A minibinder against a staphylococcal MerR family regulator

The starting design was a helical minibinder of 78 residues, modelled with its second and third helices lying against a MerR family transcriptional regulator from Staphylococcus.

Target sequence: MKQQFNPKDIANITGVSTRTLHYYHEIGLLIPNQVYEQGYRSYNMENLIKLQHILFLRALELTLEEIKQYFESTINEKIKYSVHVMKLF

Starting binder: MDEEDLEIMKSLIESLESEAERIGNPELKEIVEKLKQIYRMAIFFVAKGNEVMLEITERAFLRLMSRYEKALEEARKQ

Modelled complex:
């Protein structure tokens, strides 16, 4: 099974609108695995996992800027935290 | 924020959980569950000494507290 998703696939899986996906790309929060010449976006499994992490942090009332700082500030620490938090779901 | 602050957060969350159960309001209970997740986030970053993430965690905690207070006020009117 291929692990490539178009925006519609991501929206169906996560409930996030395609408009929101485009906005996250525009502000640099979630960058698709590939963008084709026609402007079509393709997301991979890593993108889907990061999106679910973003949505979790949004539910905890982090702002988009704070979420960007989260992903930028401590790569090794956030990897361990992400595994821990996912176990709680 | 330090480990003493974590104990204060824990005590507060436990108090709010008891209140949410007594009232039986679903929104209050949902906010309490989010506060528990913020508490776990705080534990992790206190252990790491990550001051940037602790400030972010504290801001999120305060936003959730504000939402709890607003939801509590609304629940008491009904």
């Amino acid at each position: 099974m291929k692990q490539q998703f178009n925006p519609k696939d991501i929206a169906n899986i996560t409930g996030v609108s395609t408009r929101t996906l485009h906005y996250y790309h525009e502000i640099g929060l979630l960058i698709p695995n590939q963008v084709y010449e026609q402007g079509y976006r393709s997301y991979n499994m890593e993108n889907l996992i990061k999106l679910q992490h973003i949505l979790f942090l949004r539910a905890l009332e982090l702002t988009l800027e704070e979420i960007k700082q989260y992903f930028e500030s401590t790569i090794n620490e956030k990897i361990k935290y992400s595994v821990h938090v996912m176990k709680l779901f | 924020m330090d480990e003493e602050d974590l104990e204060i957060m824990k005590s507060l969350i436990e108090s709010l959980e008891s209140e949410a159960e007594r009232i039986g309001n679903p929104e209050l209970k949902e906010i309490v569950e989010k506060l528990k997740q913020i508490y776990r986030m705080a534990i992790f970053f206190v252990a790491k000494g990550n001051e940037v993430m602790l400030e972010i965690t504290e801001r999120a905690f305060l936003r959730l507290m504000s939402r709890y207070e607003k939801a509590l006020e609304e629940a008491r009117k009904q």

From helix 2, the binder's K34, Q37 and I38 gathered around target L60, while M41 and F44 met target Y81. From helix 3, M53 rested on target Y70, I56 lay across target L62, E66 and Q69, and R63 and R67 formed salt bridges with target E66 and E61, respectively.

Nothing was measured in a lab: the structures were predicted, and every effect was judged by computation. All mutations were in the binder, and each mutant was built from and compared with the best design so far, the reference.

1. In the R63Q, R67K mutant, predicted recognition of the target was poorer than in the reference. Besides its salt bridge, R63 had donated a hydrogen bond to the backbone of target E61. Glutamine is shorter and uncharged, which may have weakened this anchor, but the mutant could not be placed reliably and the two mutations could not be separated.

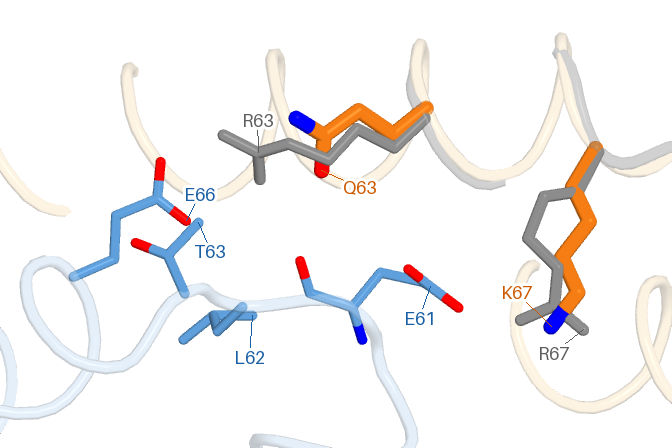
R63Q and R67K overlaid on the earlier pose near target E61 and E66, with old side chains gray, new ones orange and target residues blue. These views use one predicted model apiece and draw its polar contacts as dashes; the discussion ignores those that don't recur across predictions.

2. The outcome of K48Y with I56K was a predicted loss of binding. K48 had lain against target E77, close to the like charge of target K80. Tyrosine removed that charge, but lysine at 56 put a new one where isoleucine had covered target L62. That may have been costly, although no dependable pose emerged to show it.

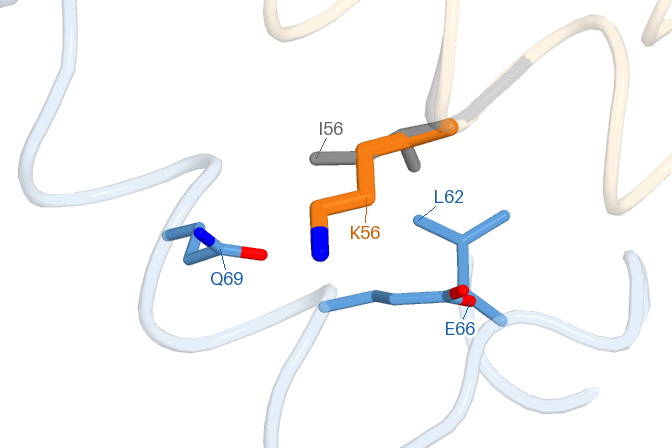
I56K overlaid on the earlier pose, with target L62, E66 and Q69.

3. Next came M41V with L64Y, a computed regression from the reference. M41 had reached target Y81, and L64 had leaned on target E61. Valine might have fallen short, or tyrosine crowded its neighbours; the position of the binder was too uncertain to tell.

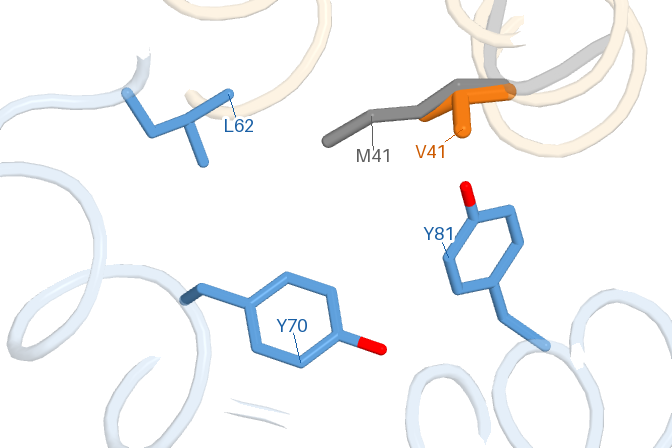
M41V overlaid on the earlier pose, with target L62, Y70 and Y81.

4. For Q37I with E55N, the computed call was better. Isoleucine kept the glutamine's contacts with target F56 and L60 and also reached target F89, while position 55 stayed off the interface. A nonpolar side chain among these hydrophobic residues was the likelier explanation, though it was not tested alone. Both mutations entered the reference.

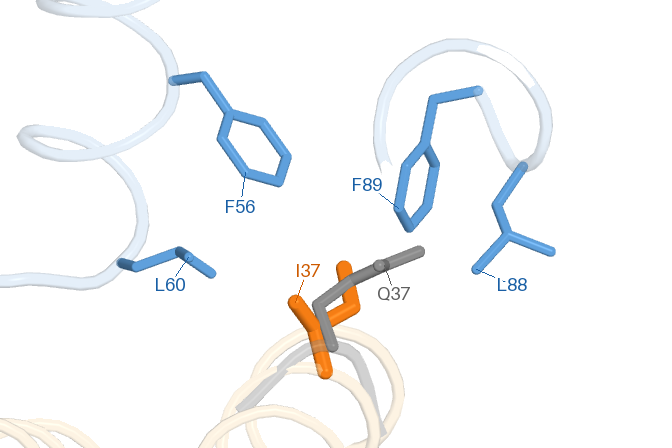
Q37I among target F56, L60, L88 and F89.

5. Introduced together, K48N, V52A and R63K were a large setback for predicted binding. K48 had contacted target E77, and V52 had grazed target Q69 and S73. Lysine kept the charge at 63 but lacks arginine's broad hydrogen-bonding head, which had spanned target E61 and E66. Without a trustworthy pose, that remained only one possible cause.

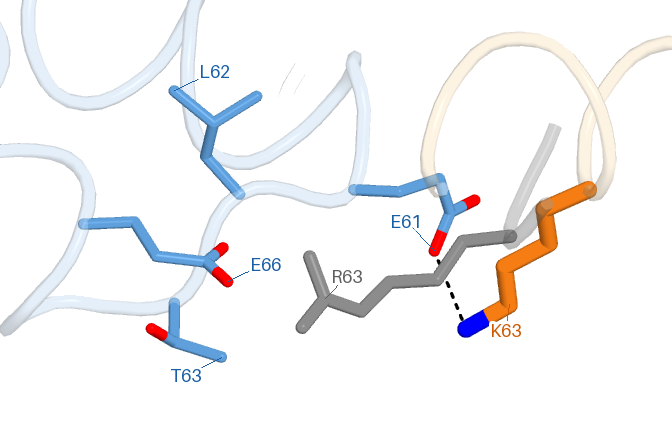
R63K beside target E61, L62, T63 and E66.

6. I38L, F44K and R59I seemed, in the model, to diminish affinity sharply. I38 had sat on target L60, F44 on target E77 and Y81, and R59 had paired with target E66. The mutant had no settled placement, but exchanging a ring for a charge and giving up a salt bridge looked more disruptive than swapping isoleucine for leucine.

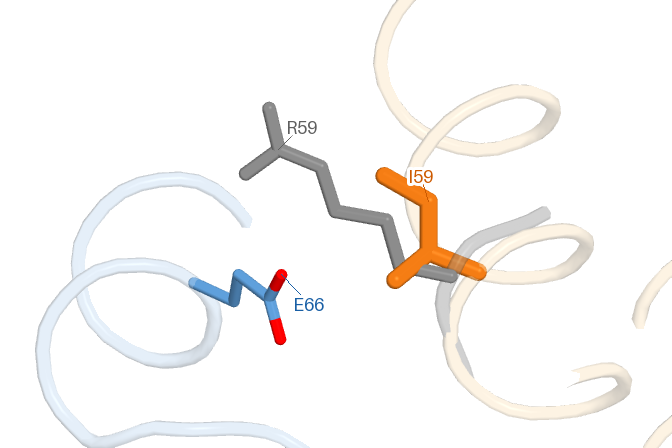
R59I beside target E66.

7. In the I37Q, K48V, Y68F mutant, predicted recognition was far poorer than in the reference. Position 37 reverted to a polar side chain beside target F56, L60 and F89, and valine removed the positive charge next to target E77. Y68 had made no regular contact. The result fitted a nonpolar preference at 37, but the pose was unreliable and the other mutations may have contributed.

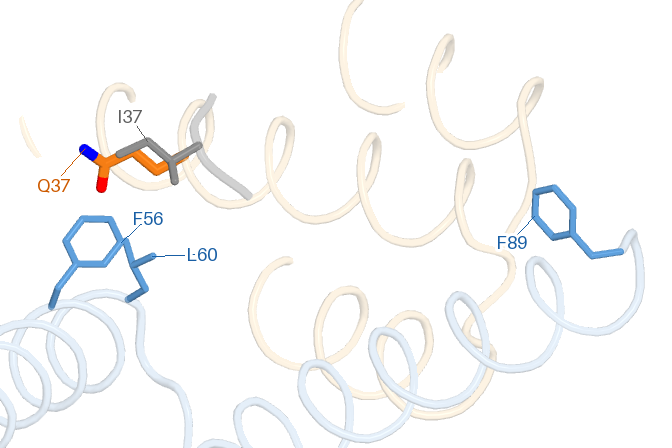
I37Q beside target F56, L60 and F89.

8. The outcome of F44I, R59M and R67K was a loss of predicted binding. Isoleucine at 44 did not keep the contacts with target E77 and Y81, and methionine at 59 only brushed target E66, where arginine had formed a salt bridge. K67 preserved both the packing and the salt bridge with target E61, so suspicion fell mainly on the other two.

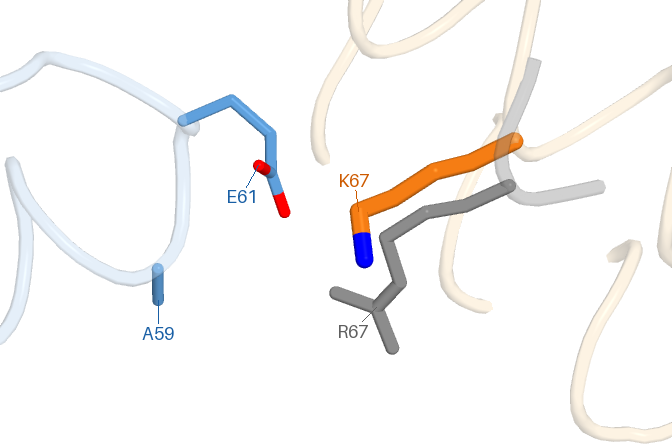
R67K beside target A59 and E61.

9. Then came I37L with R63G, computed as a large regression from the reference. Leucine kept position 37 nonpolar but changed its shape beside target F56, L60 and F89. Glycine removed the side chain linking target E61 and E66, and it also tends to destabilize helices. Either could have mattered, and no firm pose was found.

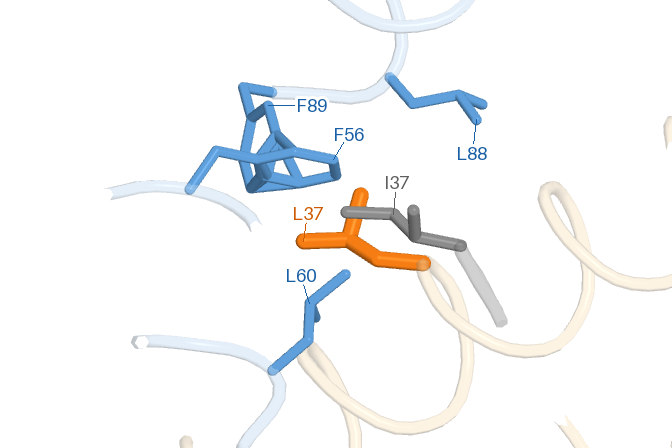
I37L among target F56, L60, L88 and F89.

10. For R40E, M41E and R67K, the predicted call was worse. R40 had only skimmed target L88 and F89, and lysine at 67 had already proved able to pair with target E61. The binder's placement was doubtful, but a carboxylate replacing methionine against target Y81 was a plausible culprit.

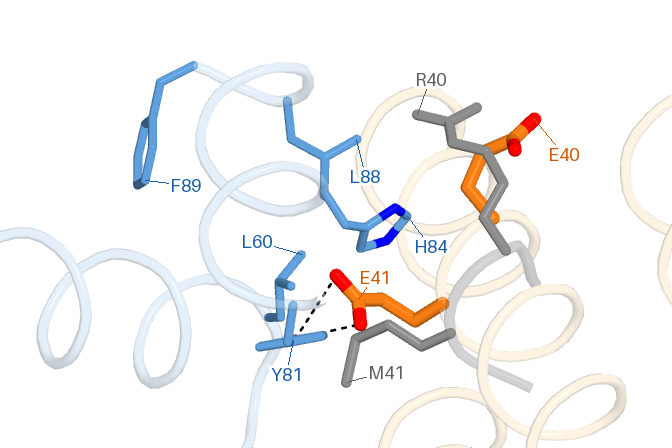
M41E and R40E near target Y81, H84, L88 and F89.

11. Introduced into the reference, M41I and F44L were a major setback for modelled binding. Both original residues had touched target Y81, and both replacements were hydrophobic, yet no convincing complex resulted. As with valine earlier, a branched side chain at 41 may have lacked methionine's flexible reach.

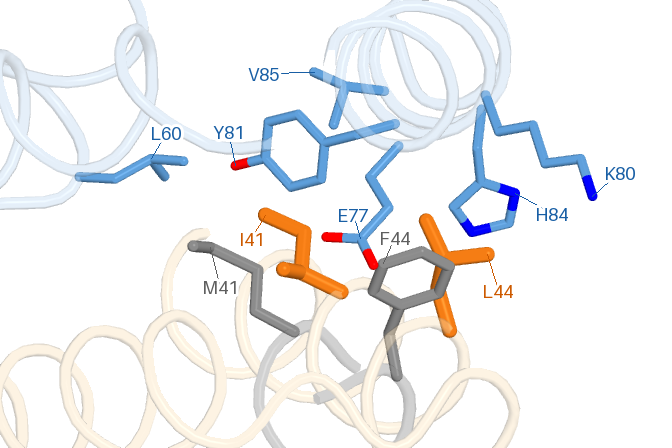
F44L and M41I near target E77, K80, Y81 and H84.

12. F44H, M53L and L54A seemed to enhance predicted affinity. H44 gave up the contacts with target E77 and Y81, L53 kept target Y70 and S73 but lost T74, and position 54 remained out of contact. Elsewhere, I37 slipped off target F56, and F45 off target T74. These losses did not explain the gain, but they showed that the F44 contacts were dispensable in this combination. All three mutations were carried forward.

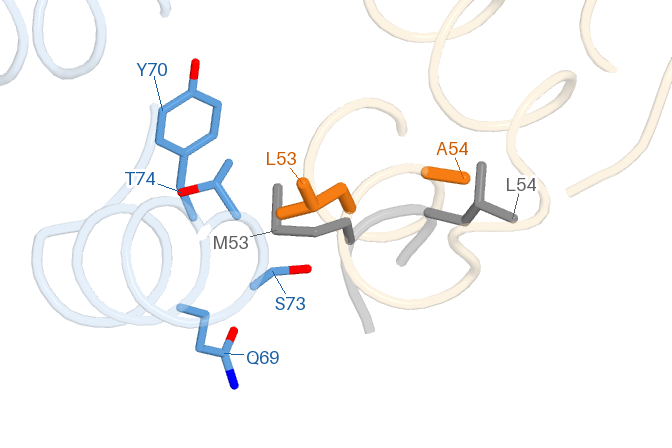
M53L and L54A near target Q69, Y70, S73 and T74.

13. In the F45H, R59K, L64F mutant, computed recognition was much poorer than in the reference. F45 had lain against target Y70, R59 had paired with target E66, and L64 had touched target E61. A more polar ring, a shorter cation and a bulkier side chain could each have disturbed the fit, and the uncertain pose did not distinguish them.

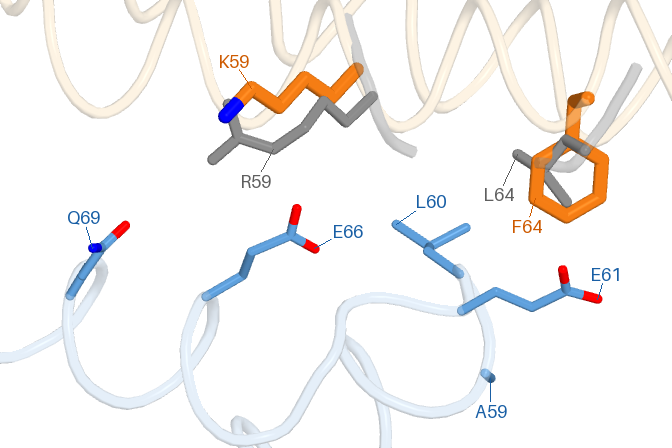
L64F and R59K near target E61, E66 and Q69.

14. The outcome of K34Y with A60Y was a large predicted loss of binding. K34 had hydrogen-bonded to the backbone of target A59 and touched target L60, while A60 sat just at the surface of the target's L60 to L62 stretch. The mutant could not be positioned with confidence; tyrosine perhaps broke the hydrogen bond at 34 or found too little room at 60.

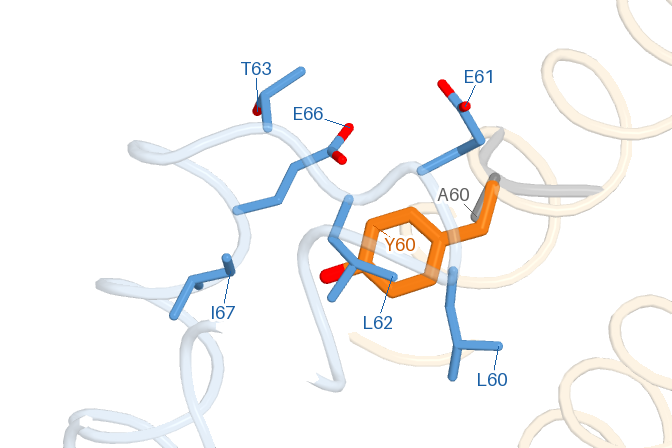
A60Y overlaid on the earlier pose, near target L60, E61, L62 and E66.

15. Next were I56R and A60E, a steep computed regression from the reference. Both put charges where nonpolar residues had faced target L62, and the new glutamate would also have been near the acidic target E61. No reliable pose confirmed this reading, but it echoed the result with lysine at 56.

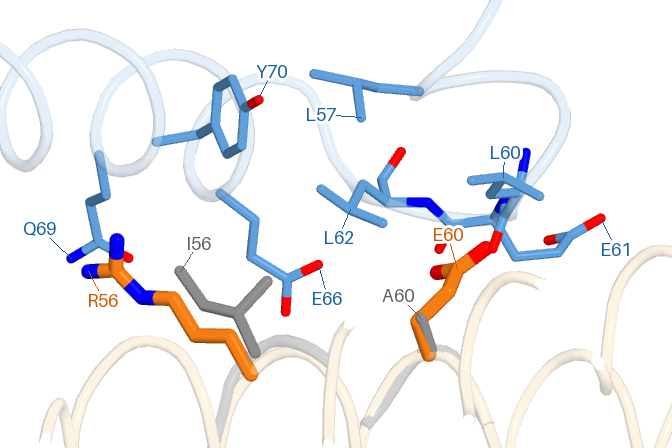
I56R and A60E overlaid on the earlier pose, near target E61, L62, E66 and Q69.

16. For T57M with E58K, the computed call was better. Threonine had made no lasting contact, whereas the longer methionine reached target L62. Position 58 stayed clear of the target. Extra nonpolar cover for that leucine plausibly helped, though an effect of the charge reversal could not be excluded. The reference took on both mutations.

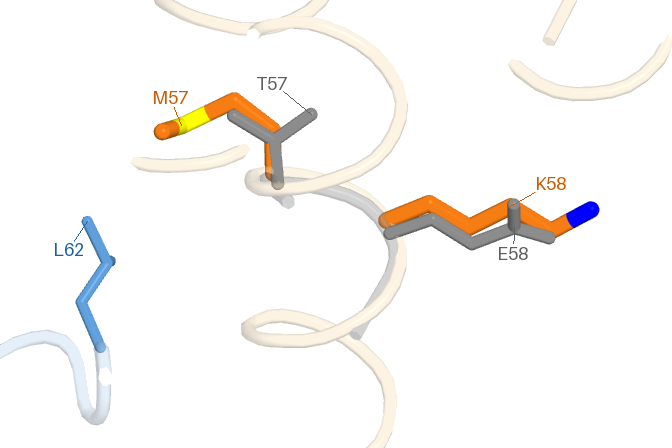
T57M and E58K with target L62.

17. Introduced together, N50A, R63Q and R67Y were a severe setback for predicted binding. N50, in the binder's loop, had hydrogen-bonded to target S73 and E77, and the arginines had paired with target E66 and E61. No secure pose was obtained, and removing polar partners at both ends of helix 3 was a reasonable explanation.

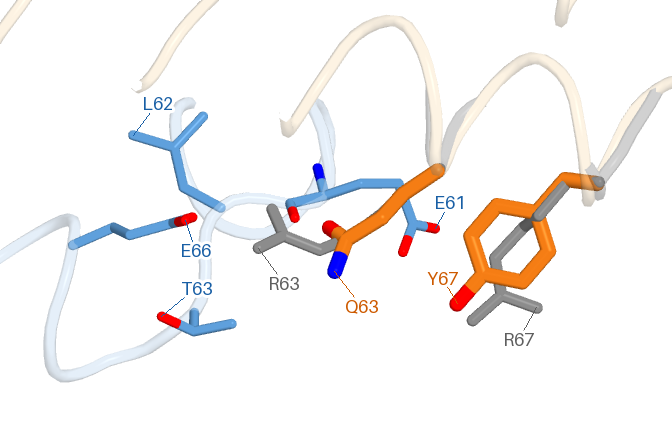
R63Q and R67Y overlaid on the earlier pose, near target E61 and E66.

18. I38L with R63A seemed to leave predicted affinity about intact. L38 still met target L60. A63 touched target E61 but lost the hydrogen bond and salt bridge, and M57 left target L62. Meanwhile, R59 took over the hydrogen bond to the backbone of target E61 and settled against target E66. That substitution may have compensated, so the earlier losses could not simply be assigned to the absence of R63. The reference was unchanged.

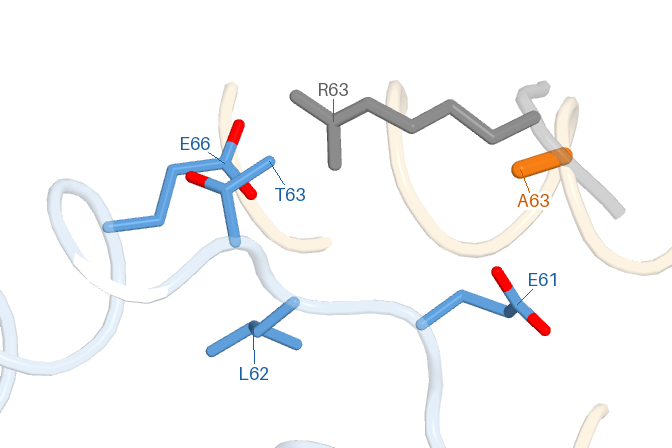
R63A beside target E61, L62, T63 and E66.

19. In the L12R, S15A, R40D mutant, predicted recognition was improved over the reference. Positions 12 and 15, on helix 1, were away from the interface before and after. R40 had by then no consistent contact, and D40 only grazed target H84. So little changed at the interface that the contacts did not account for the gain. All three mutations were kept.

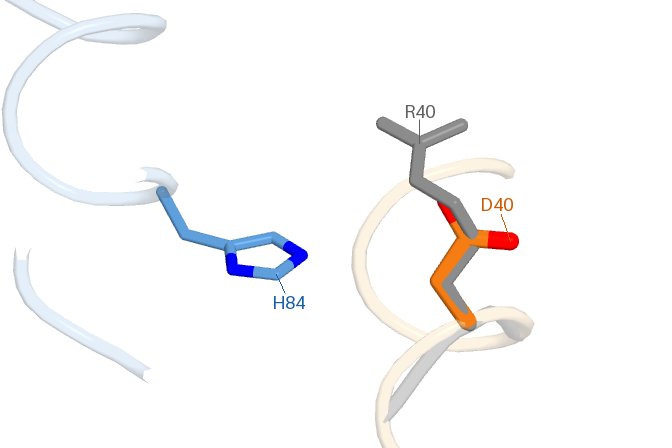
R40D beside target H84, with the old binder overlaid on the new pose.

That mutant was the best design overall, with a confidently modelled interface and predicted binding far better than at the start. It carried L12R, S15A, Q37I, R40D, F44H, M53L, L54A, E55N, T57M and E58K.

Final binder: MDEEDLEIMKSRIEALESEAERIGNPELKEIVEKLKIIYDMAIHFVAKGNEVLANIMKRAFLRLMSRYEKALEEARKQ

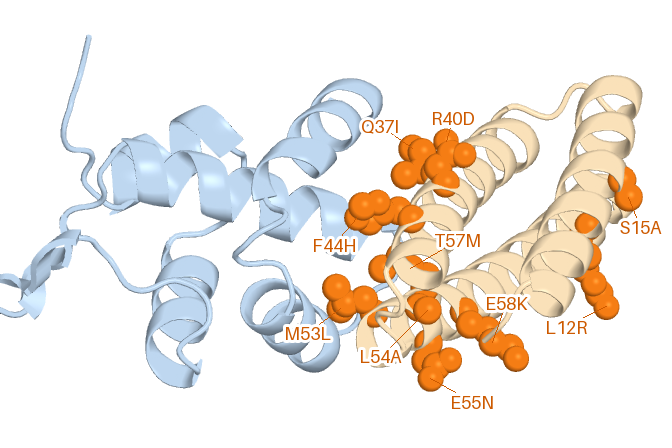
The whole final complex, with the target pale blue, the binder pale orange and side chains that differ from the start as orange spheres.

What did this target want? The predictions favored nonpolar cover for its hydrophobic surface. On helix 2, that meant isoleucine at 37 against target F56, L60, H84 and L88, isoleucine or leucine at 38 against target L60, and methionine at 41 against target Y81. The binder's F45 and L53 covered target Y70, and its I56 and M57 covered target L62.

They also favored positive charges around the target's acidic E61 and E66. The binder's R59 and R63 paired with target E66, and R67 with target E61, beside the binder's L64. K34 and R63 supplied hydrogen bonds to the target backbone, although R59 could stand in for R63.

The predictions argued against charges at binder positions 41 and 56, branched replacements for M41, bulky or acidic residues at 60, and stripping several polar contacts at once. Because every mutant combined mutations, these were inferences about patterns, and none established the effect of one residue alone.